# Editing an antibody Fv against a DUF6968 family protein from Xanthomonadaceae

Target sequence: MNENQEHVLKRTLKAGSTIVIVTINKPSEDGGDFRCQYTIDDGESRRVSYAMGMDSVQAMQLAMKKIGVDLISLGKKIGNPINWLEDDSEGSGF

Starting Fv, with VH and VL each numbered sequentially: VH: QVQLVQSGAEVKKPGASVKVSCKASGYTFTSYLIHWVRQAPGQGLEWMGWINPNSGRTNYAQKFQGRVTMTRDTSISTAYMELSRLRSDDTAVYYCARLSFRIGGDYYRVFDYWGQGTLVTVSS VL: DIQMTQSPSSLSASVGDRVTITCRASQSVLNYLNWYQQKPGKAPKLLIYAANKLQSGVPSRFSGSGSGTDFTLTISSLQPEDFATYYCQQELTYPWTFGQGTKVEIK

This is the structural model for those sequences.
């Protein structure tokens, strides 16, 4: 059973008219540390990445920071900034 | 009813180009990516890339970068795949396929409708 | 690139047999794995998505299992219309890759 696939956090974002979906998996043990995997999906492609932390909380915190950086880069590729909330929102909340 | 209809079989010499068409009907053409997948005789399926019919944006497998061009004409709901500098190992059936999402805990990508395939034979 | 390797390459079985086809990925694809059926002269048809979810209209004798690198397609009771080649395909990352196929022949 894919436990990490069943316990995801999700945020739906927009870059202009493009819908971008972020999912975050439950952190899991990886060689004495924790691995927090995430995806960013712009409808054309899926980016799969992760962050490592000393515990599950740190792994998730670092994954969220890494997601923030990845979303800025994706917004530049799309040609529109990525926003979470409607109108005048200045960011993805990551 | 969703349908993808491809152009007819072609015979080409090495060094030539081929352009295969894929006409969509029964759905909003600009709302779904069109992927191209080929199958050499007696072989498996090989992903070539996709085009976004709304924007014209493309993504090509590295193997075909520089030889493949995917385009579309939204006025006739038709996608095109052109492969240049053909070699004998480009002999294959070329498929167009519509990308769709399936819902679960994630969004999953599937090819829900395929064209009938276009045989391209490259021989001396 | 993620290589997908199917086993066996071909098999013969009788109507009513249980058929098992395996697919191994060279690195984890999580559950982003599809199964397609292709009959001679026809385009592929989707059977299973997300490793184990049955596509609408596909008979319940088909099932999928596995995650990560090892996946299985099972036909619980083979029918004459199941003569075909079966392909696994990962959709985790580009380039999307297919297994080489498993040809199922009816005795």
């Amino acid at each position: 059973m894919n436990e990490n696939q069943e316990h995801v956090l999700k945020r739906t974002l927009k870059a202009g008219s493009t819908i971008v979906i972020v999912t975050i998996n439950k952190p899991s043990e990886d060689g004495g540390d924790f691995r927090c995997q995430y995806t960013i999906d712009d409808g054309e492609s899926r980016r799969v990445s992760y962050a490592m932390g000393m515990d599950s909380v740190q792994a998730m915190q670092l994954a969220m920071k890494k997601i923030g950086v990845d979303l800025i880069s994706l917004g530049k590729k799309i040609g529109n900034p990525i926003n979470w909330l409607e109108d005048d929102s200045e960011g993805s909340g990551f | 009813q969703v349908q993808l209809v491809q152009s007819g079989a072609e015979v080409k010499k090495p060094g030539a180009s081929v352009k295969v068409s894929c006409k969509a009907s029964g759905y909003t053409f600009t709302s779904y990516l069109i992927h191209w997948v080929r199958q050499a005789p007696g072989q498996g399926l090989e992903w070539m890339g996709w085009i976004n019919p709304n924007s014209g944006r493309t993504n090509y497998a590295q193997k075909f970068q520089g030889r493949v061009t995917m385009t579309r004409d939204t006025s006739i709901s038709t996608a095109y795949m052109e492969l240049s500098r053909l070699r004998s190992d480009d002999t294959a059936v070329y498929y167009c396929a519509r990308l769709s999402f399936r819902i679960g805990g994630d969004y999953y990508r599937v090819f829900d409708y395929w064209g009938q395939g276009t045989l391209v034979t490259v021989s001396s | 690139d993620i290589q997908m390797t199917q086993s066996p390459s071909s098999l013969s079985a009788s109507v009513g047999d249980r058929v098992t086809i395996t697919c191994r990925a060279s690195q984890s694809v999580l559950n982003y794995l599809n199964w397609y059926q292709q009959k001679p002269g026809k385009a592929p048809k989707l059977l299973i998505y997300a490793a184990n979810k049955l596509q609408s209209g596909v008979p319940s004798r088909f099932s999928g299992s596995g995650s990560g690198t090892d996946f299985t397609l099972t036909i619980s009771s083979l029918q004459p219309e199941d003569f075909a080649t079966y392909y696994c395909q990962q959709e985790l990352t580009y380039p999307w890759t297919f297994g080489q196929g498993t040809k199922v022949e009816i005795k």

All structures and effects of edits described here came from computational prediction, not measurement.

## VH F101V

VH F101V raised predicted affinity by a large margin and became the working design. The starting Fv had no reliably modelled binding position, whereas this mutant settled onto the target. V101, in CDR-H3, only grazed target G43, so the gain may have come from removing a bulky ring more than from any new contact.

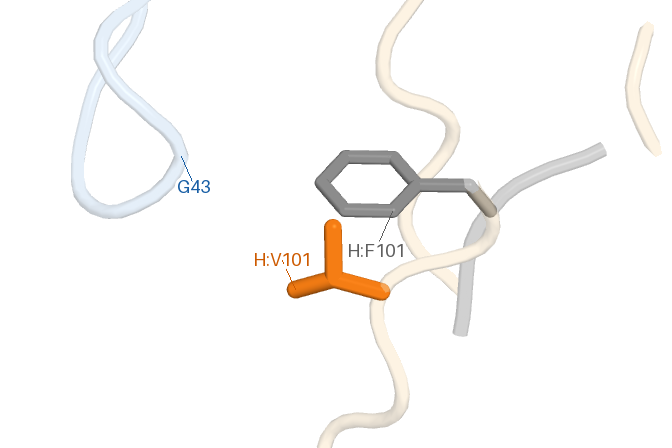
VH F101V near target G43, with the old side chain in gray, the new one in orange and the target in blue. In every panel, a dashed line is a polar contact in that particular model; the text counts only contacts that most of the models share.

## VH G105K + Y107S + V110A, VL E91D

This mutant badly underperformed in silico, with no dependable placement on the target. Previously, VH Y107 had lain against target I19, I21 and D41 through G43, the VH G105 backbone had hydrogen-bonded to target K10, and VL E91 had formed a salt bridge with target R46. VH V110 had no lasting contact. Removing the ring, shortening the acid or putting lysine near K10 could each have hurt.

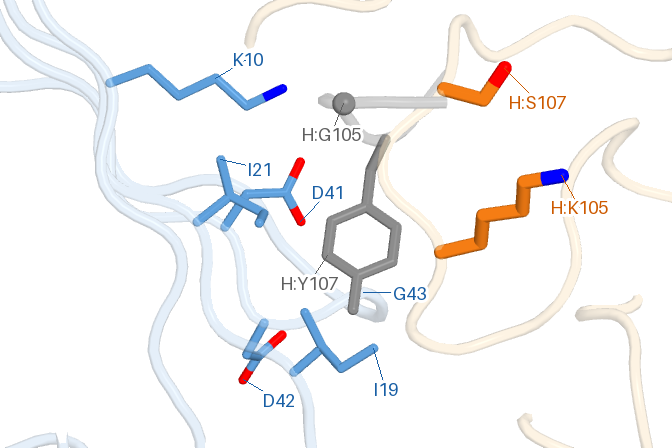
VH Y107S + G105K with target K10, I19, I21, D41, D42 and G43.

## VH Y32H + R109Y, VL L92F

Predicted affinity was higher, and this mutant became the working design. VH R109 had paired with target D41, but at the price of sitting near the positive target R46. Tyrosine hydrogen-bonded to D41 and packed against target D41, G43, E44 and R46, plausibly relieving that repulsion.

In CDR-L3, F92 added packing on R46 to leucine's contact with target V48. VH L33 and W50 also came against target E44, while VH position 32 stayed off the interface. No single edit could be credited.

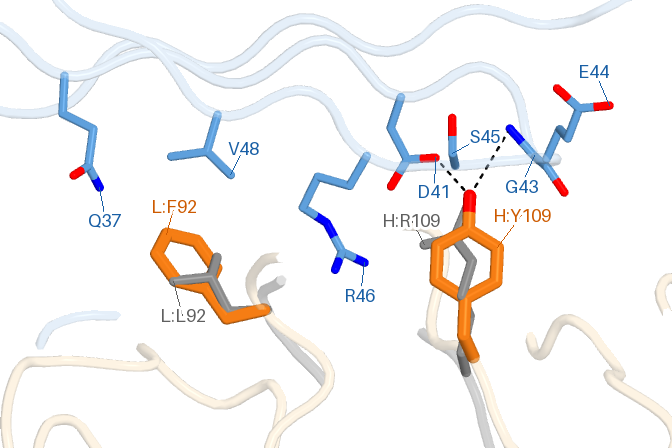
VH R109Y and VL L92F with target Q37, D41, G43, E44, S45, R46 and V48.

## VL Y32K + F92R + Y94V

These edits lowered predicted affinity sharply. Two aromatic rings that had rested on target R46 became positive side chains, probably unwelcome beside an arginine. VL R92 kept its backbone hydrogen bond but lost the packing on R46 and target V48, and VL V94 no longer reached target S45. The Fv shifted, breaking CDR-H3 hydrogen bonds to target K10 and I19.

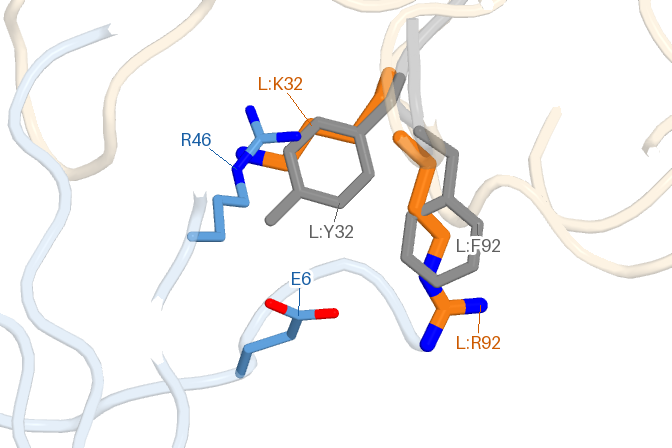
VL F92R + Y32K with target E6 and R46, the old binder overlaid on the new pose.

## VH S55T + L99D + V101F, VL L30I

The mutant underperformed the working design in silico. VL I30 packed on target Q5 and VH D106 gained a salt bridge to target K10, but VL F92 lost its backbone bond to target R46 and VL T93 left target V48. VH T55 merely brushed target E44, and VH D99 and F101 made no stable contact. Restoring F101 may have contributed, although this time the Fv still docked.

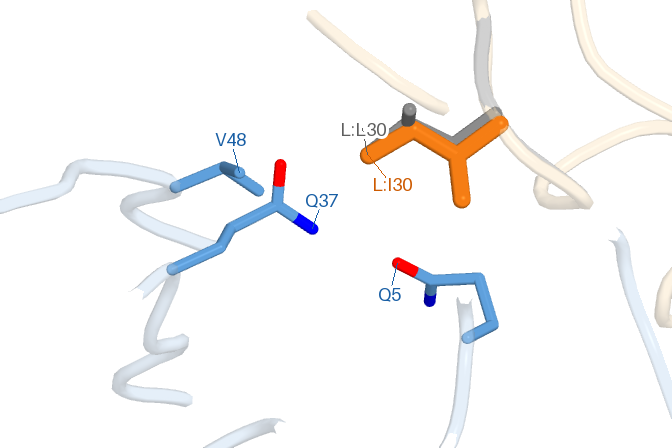
VL L30I with target Q5, Q37 and V48, the old binder overlaid on the new pose.

## VH W50A + L99W + Y107R

Predicted affinity fell steeply. VH R107 gained a salt bridge to target D41 and still touched target I19 and I21, but lost tyrosine's packing along the D41 to G43 turn. VH A50 gave up tryptophan's contact with target E44, and the salt bridge from VH R57 to E44 vanished. A new bond from VH W99 to the E44 backbone apparently could not compensate.

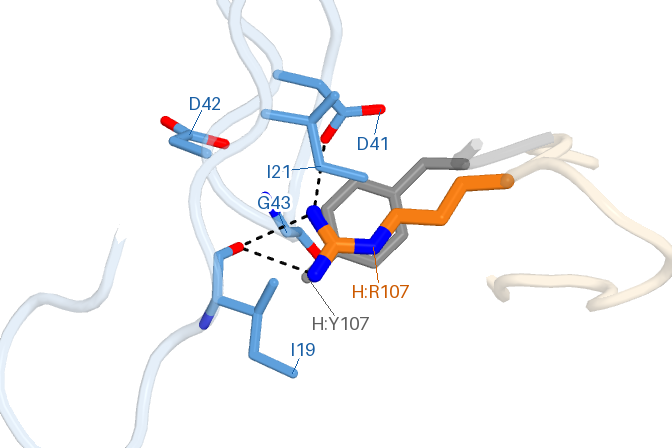
VH Y107R with target I19, I21, D41, D42 and G43.

## VL N31D

VL N31D left predicted affinity essentially unchanged and was not kept. The CDR-L1 asparagine had hydrogen-bonded to and packed against target N4, while aspartate made no persistent contact. That interaction near the target's N-terminus therefore seemed dispensable.

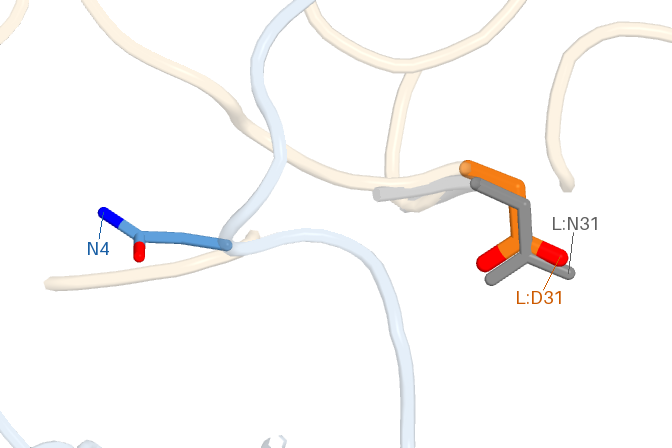
VL N31D beside target N4.

## VH S31D + D106E + V110I, VL Y32H

This combination outperformed the working design in silico and replaced it. VH D106 had sat close to target D41, acid against acid. Glutamate, one carbon longer, instead hydrogen-bonded to target H7 and packed on target T23. VL H32 preserved a ring against target R46 and added a hydrogen bond to it. VH positions 31 and 110 made no stable contact before or after, so the other two edits were the likelier contributors.

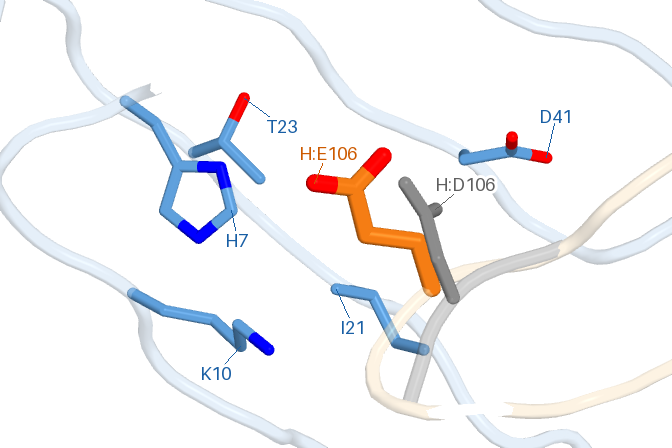
VH D106E with target H7, K10, I21, T23 and D41.

## VH G105N

With VH G105N, predicted affinity was lower. The backbone bond to target K10 survived, but the neighbors suffered: VH E106 left target T23 and approached the like charge of target D41, and VH Y107 lost its packing on target I19. Glycine can adopt backbone angles that other residues find costly, so it may have let the loop seat both neighbors.

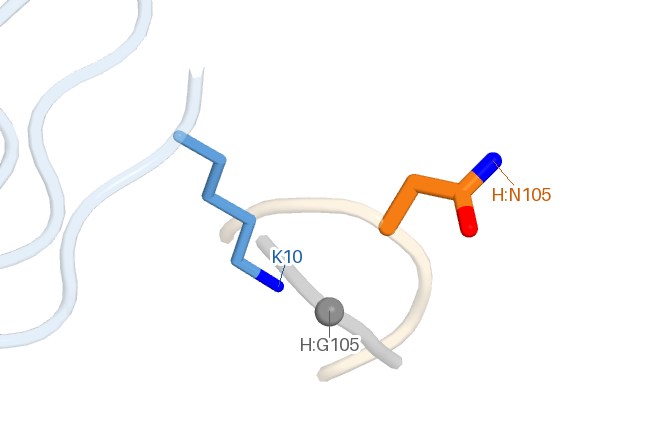
VH G105N beside target K10.

## VL H32Y + E91R + Y94S

The mutant fell far below the working design in silico. VL E91R replaced the salt bridge to target R46 with a nearby like charge, although the arginine did pair with target D41. VL Y32 lacked histidine's hydrogen bond to R46, and VL S94 lost contact with target S45. The Fv moved, pulling VH Y107 off target I19. Charge reversal beside R46 was a likely culprit, though untested alone.

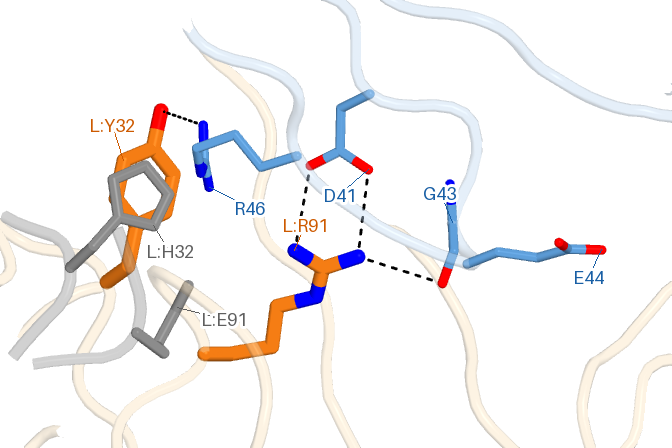
VL H32Y + E91R with target D41, G43, E44 and R46.

## VL Y94F

VL Y94F performed about as well as the working design in silico, and tyrosine stayed. Phenylalanine packed on target S45 just as tyrosine had, suggesting that the ring supplied the contact and the hydroxyl added little.

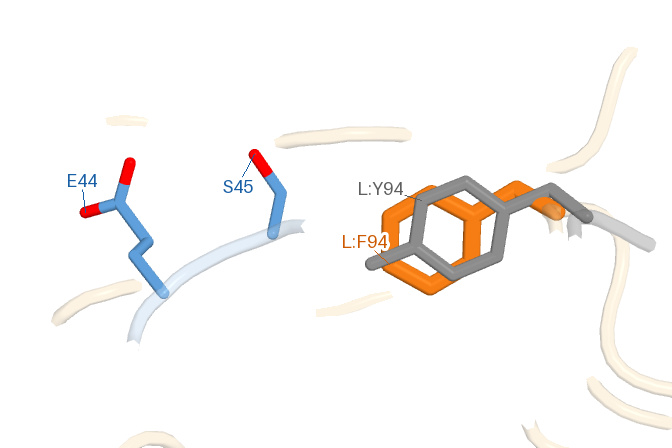
VL Y94F with target E44 and S45.

## VH W50I + G105V, VL T93V

Predicted affinity was much lower. VH I50 failed to reach target E44, as alanine had earlier. VH V105 retained the backbone bond to target K10, but VH Y107 again lost its packing on target I19, echoing G105N. VL V93 preserved threonine's contact with target V48, which pointed toward the VH edits as the cause.

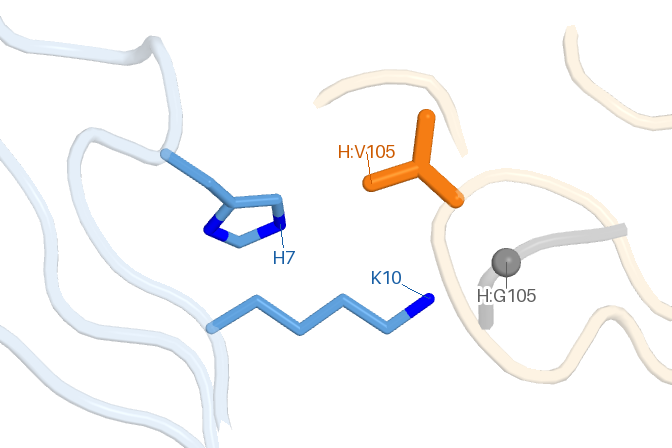
VH G105V with target H7 and K10.

## VH Y109V

On its own, VH Y109V caused a large drop in predicted affinity, and the Fv could no longer be placed with confidence. Tyrosine had hydrogen-bonded to target D41 and the G43 backbone while packing on both and on target R46. Short, nonpolar valine presumably could neither span that space nor satisfy those polar groups.

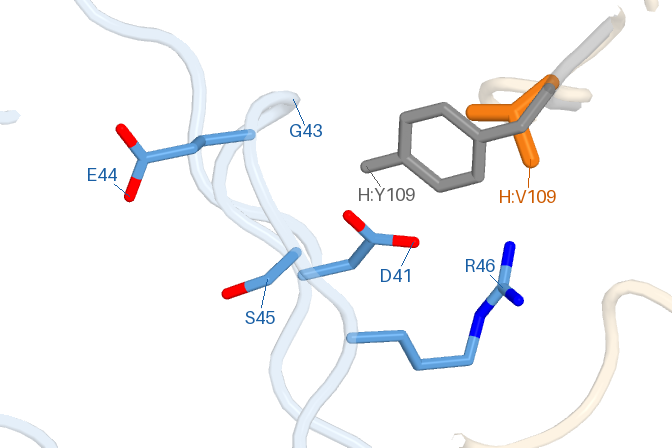
VH Y109V overlaid on the earlier design's pose, with target D41, G43, E44, S45 and R46.

## VH Y107F + Y109K, VL L30H

Predicted affinity held roughly level, and the working design was retained. VH F107 lost the hydrogen bond to the target I19 backbone but preserved all of tyrosine's packing. VH K109 formed a salt bridge with target D41, despite the nearby target R46, so a ring was not strictly required there. Reaching D41 with a polar tip may be what valine lacked. VL H30 gave up packing on target Q5 and E6.

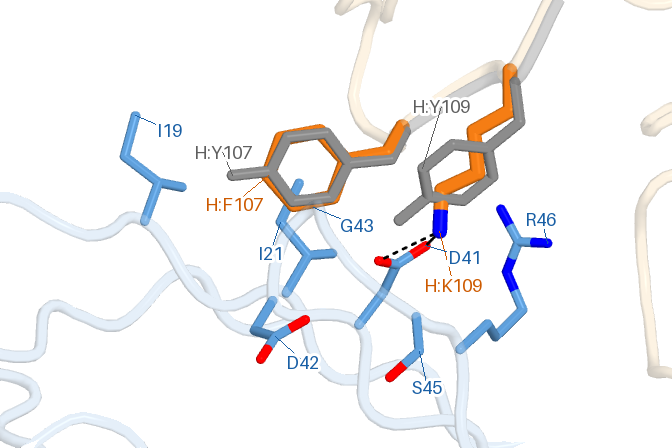
VH Y107F + Y109K with target I19, I21, D41, D42, G43, S45 and R46.

## VH E106D + Y109R, VL H32Y + F92L

Returning these positions to their starting residues lowered predicted affinity greatly. Both like-charge pairings returned: VH D106 near target D41, and VH R109 near target R46. VL Y32 lost the hydrogen bond to R46, VL L92 lost packing on R46 and target T39, and VH L33 and W50 left target E44. This supported the value of the four earlier edits as a group.

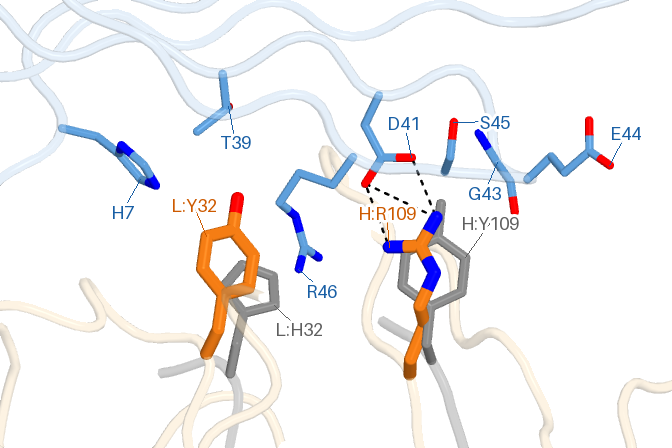
VH Y109R and VL H32Y with target H7, T39, D41, G43, E44, S45 and R46.

## VH N52S + V101I + Y107N, VL F92G

This mutant underperformed heavily in silico. VH N107 hydrogen-bonded to target D41 but abandoned target I19 and I21. VL G92 only skimmed target R46 and V48, and VH S52 lost asparagine's hydrogen bond to target E44. VH I101 packed better on target G43, but that was apparently little recompense for losing two rings.

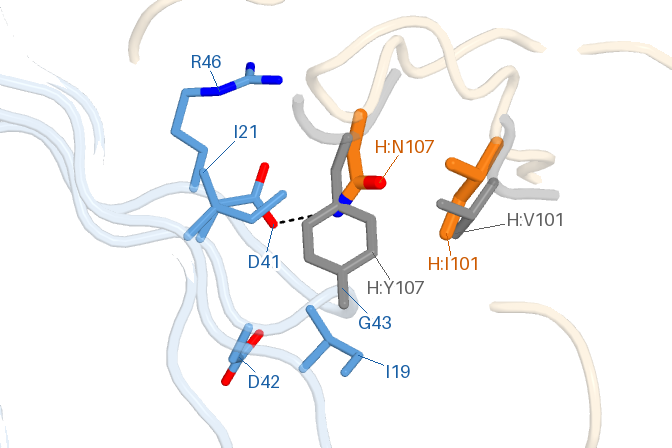
VH Y107N + V101I with target I19, I21, D41, D42, G43 and R46.

## What the predictions favor against this target

The best design carried VH S31D + Y32H + F101V + D106E + R109Y + V110I and VL Y32H + L92F. It had a confidently modelled interface and far higher predicted affinity than the start.

Final Fv: VH: QVQLVQSGAEVKKPGASVKVSCKASGYTFTDHLIHWVRQAPGQGLEWMGWINPNSGRTNYAQKFQGRVTMTRDTSISTAYMELSRLRSDDTAVYYCARLSVRIGGEYYYIFDYWGQGTLVTVSS VL: DIQMTQSPSSLSASVGDRVTITCRASQSVLNHLNWYQQKPGKAPKLLIYAANKLQSGVPSRFSGSGSGTDFTLTISSLQPEDFATYYCQQEFTYPWTFGQGTKVEIK

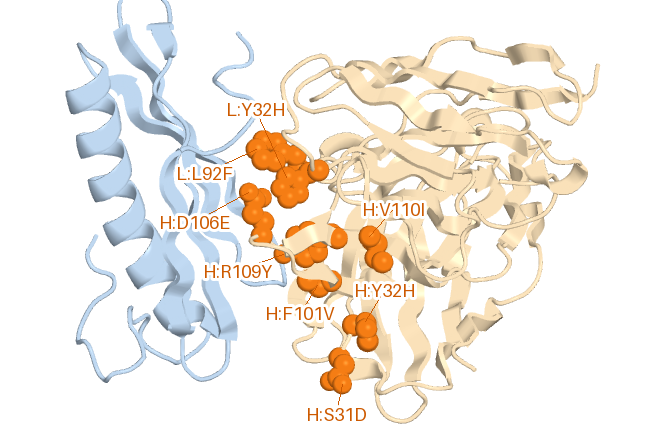
The final complex, with the target in pale blue, the Fv in pale orange and side chains that differ from the start as orange spheres.

The modelled interface centered on target D41 through R46 and the neighboring strands. In CDR-H3, the predictions favored an aromatic ring at VH 107 over target I19 and I21, and a long, polar-tipped residue at VH 109 to reach target D41, with tyrosine preferred and lysine tolerated in one combination. They also favored valine over phenylalanine at VH 101, glycine at VH 105 and glutamate at VH 106.

Around target R46, the preferred set was an acid at VL 91, histidine at VL 32 and phenylalanine at VL 92, with a ring at VL 94 against target S45. Target E44 was held by VH L33, W50, N52 and R57.

The predictions argued against adding a side chain at VH 105, putting valine at VH 109, shrinking the interface rings, or bringing positive VL residues toward target R46, although the last two lessons rested on combined edits. The hydroxyls of VH Y107 and VL Y94 and the contact with target N4 appeared optional.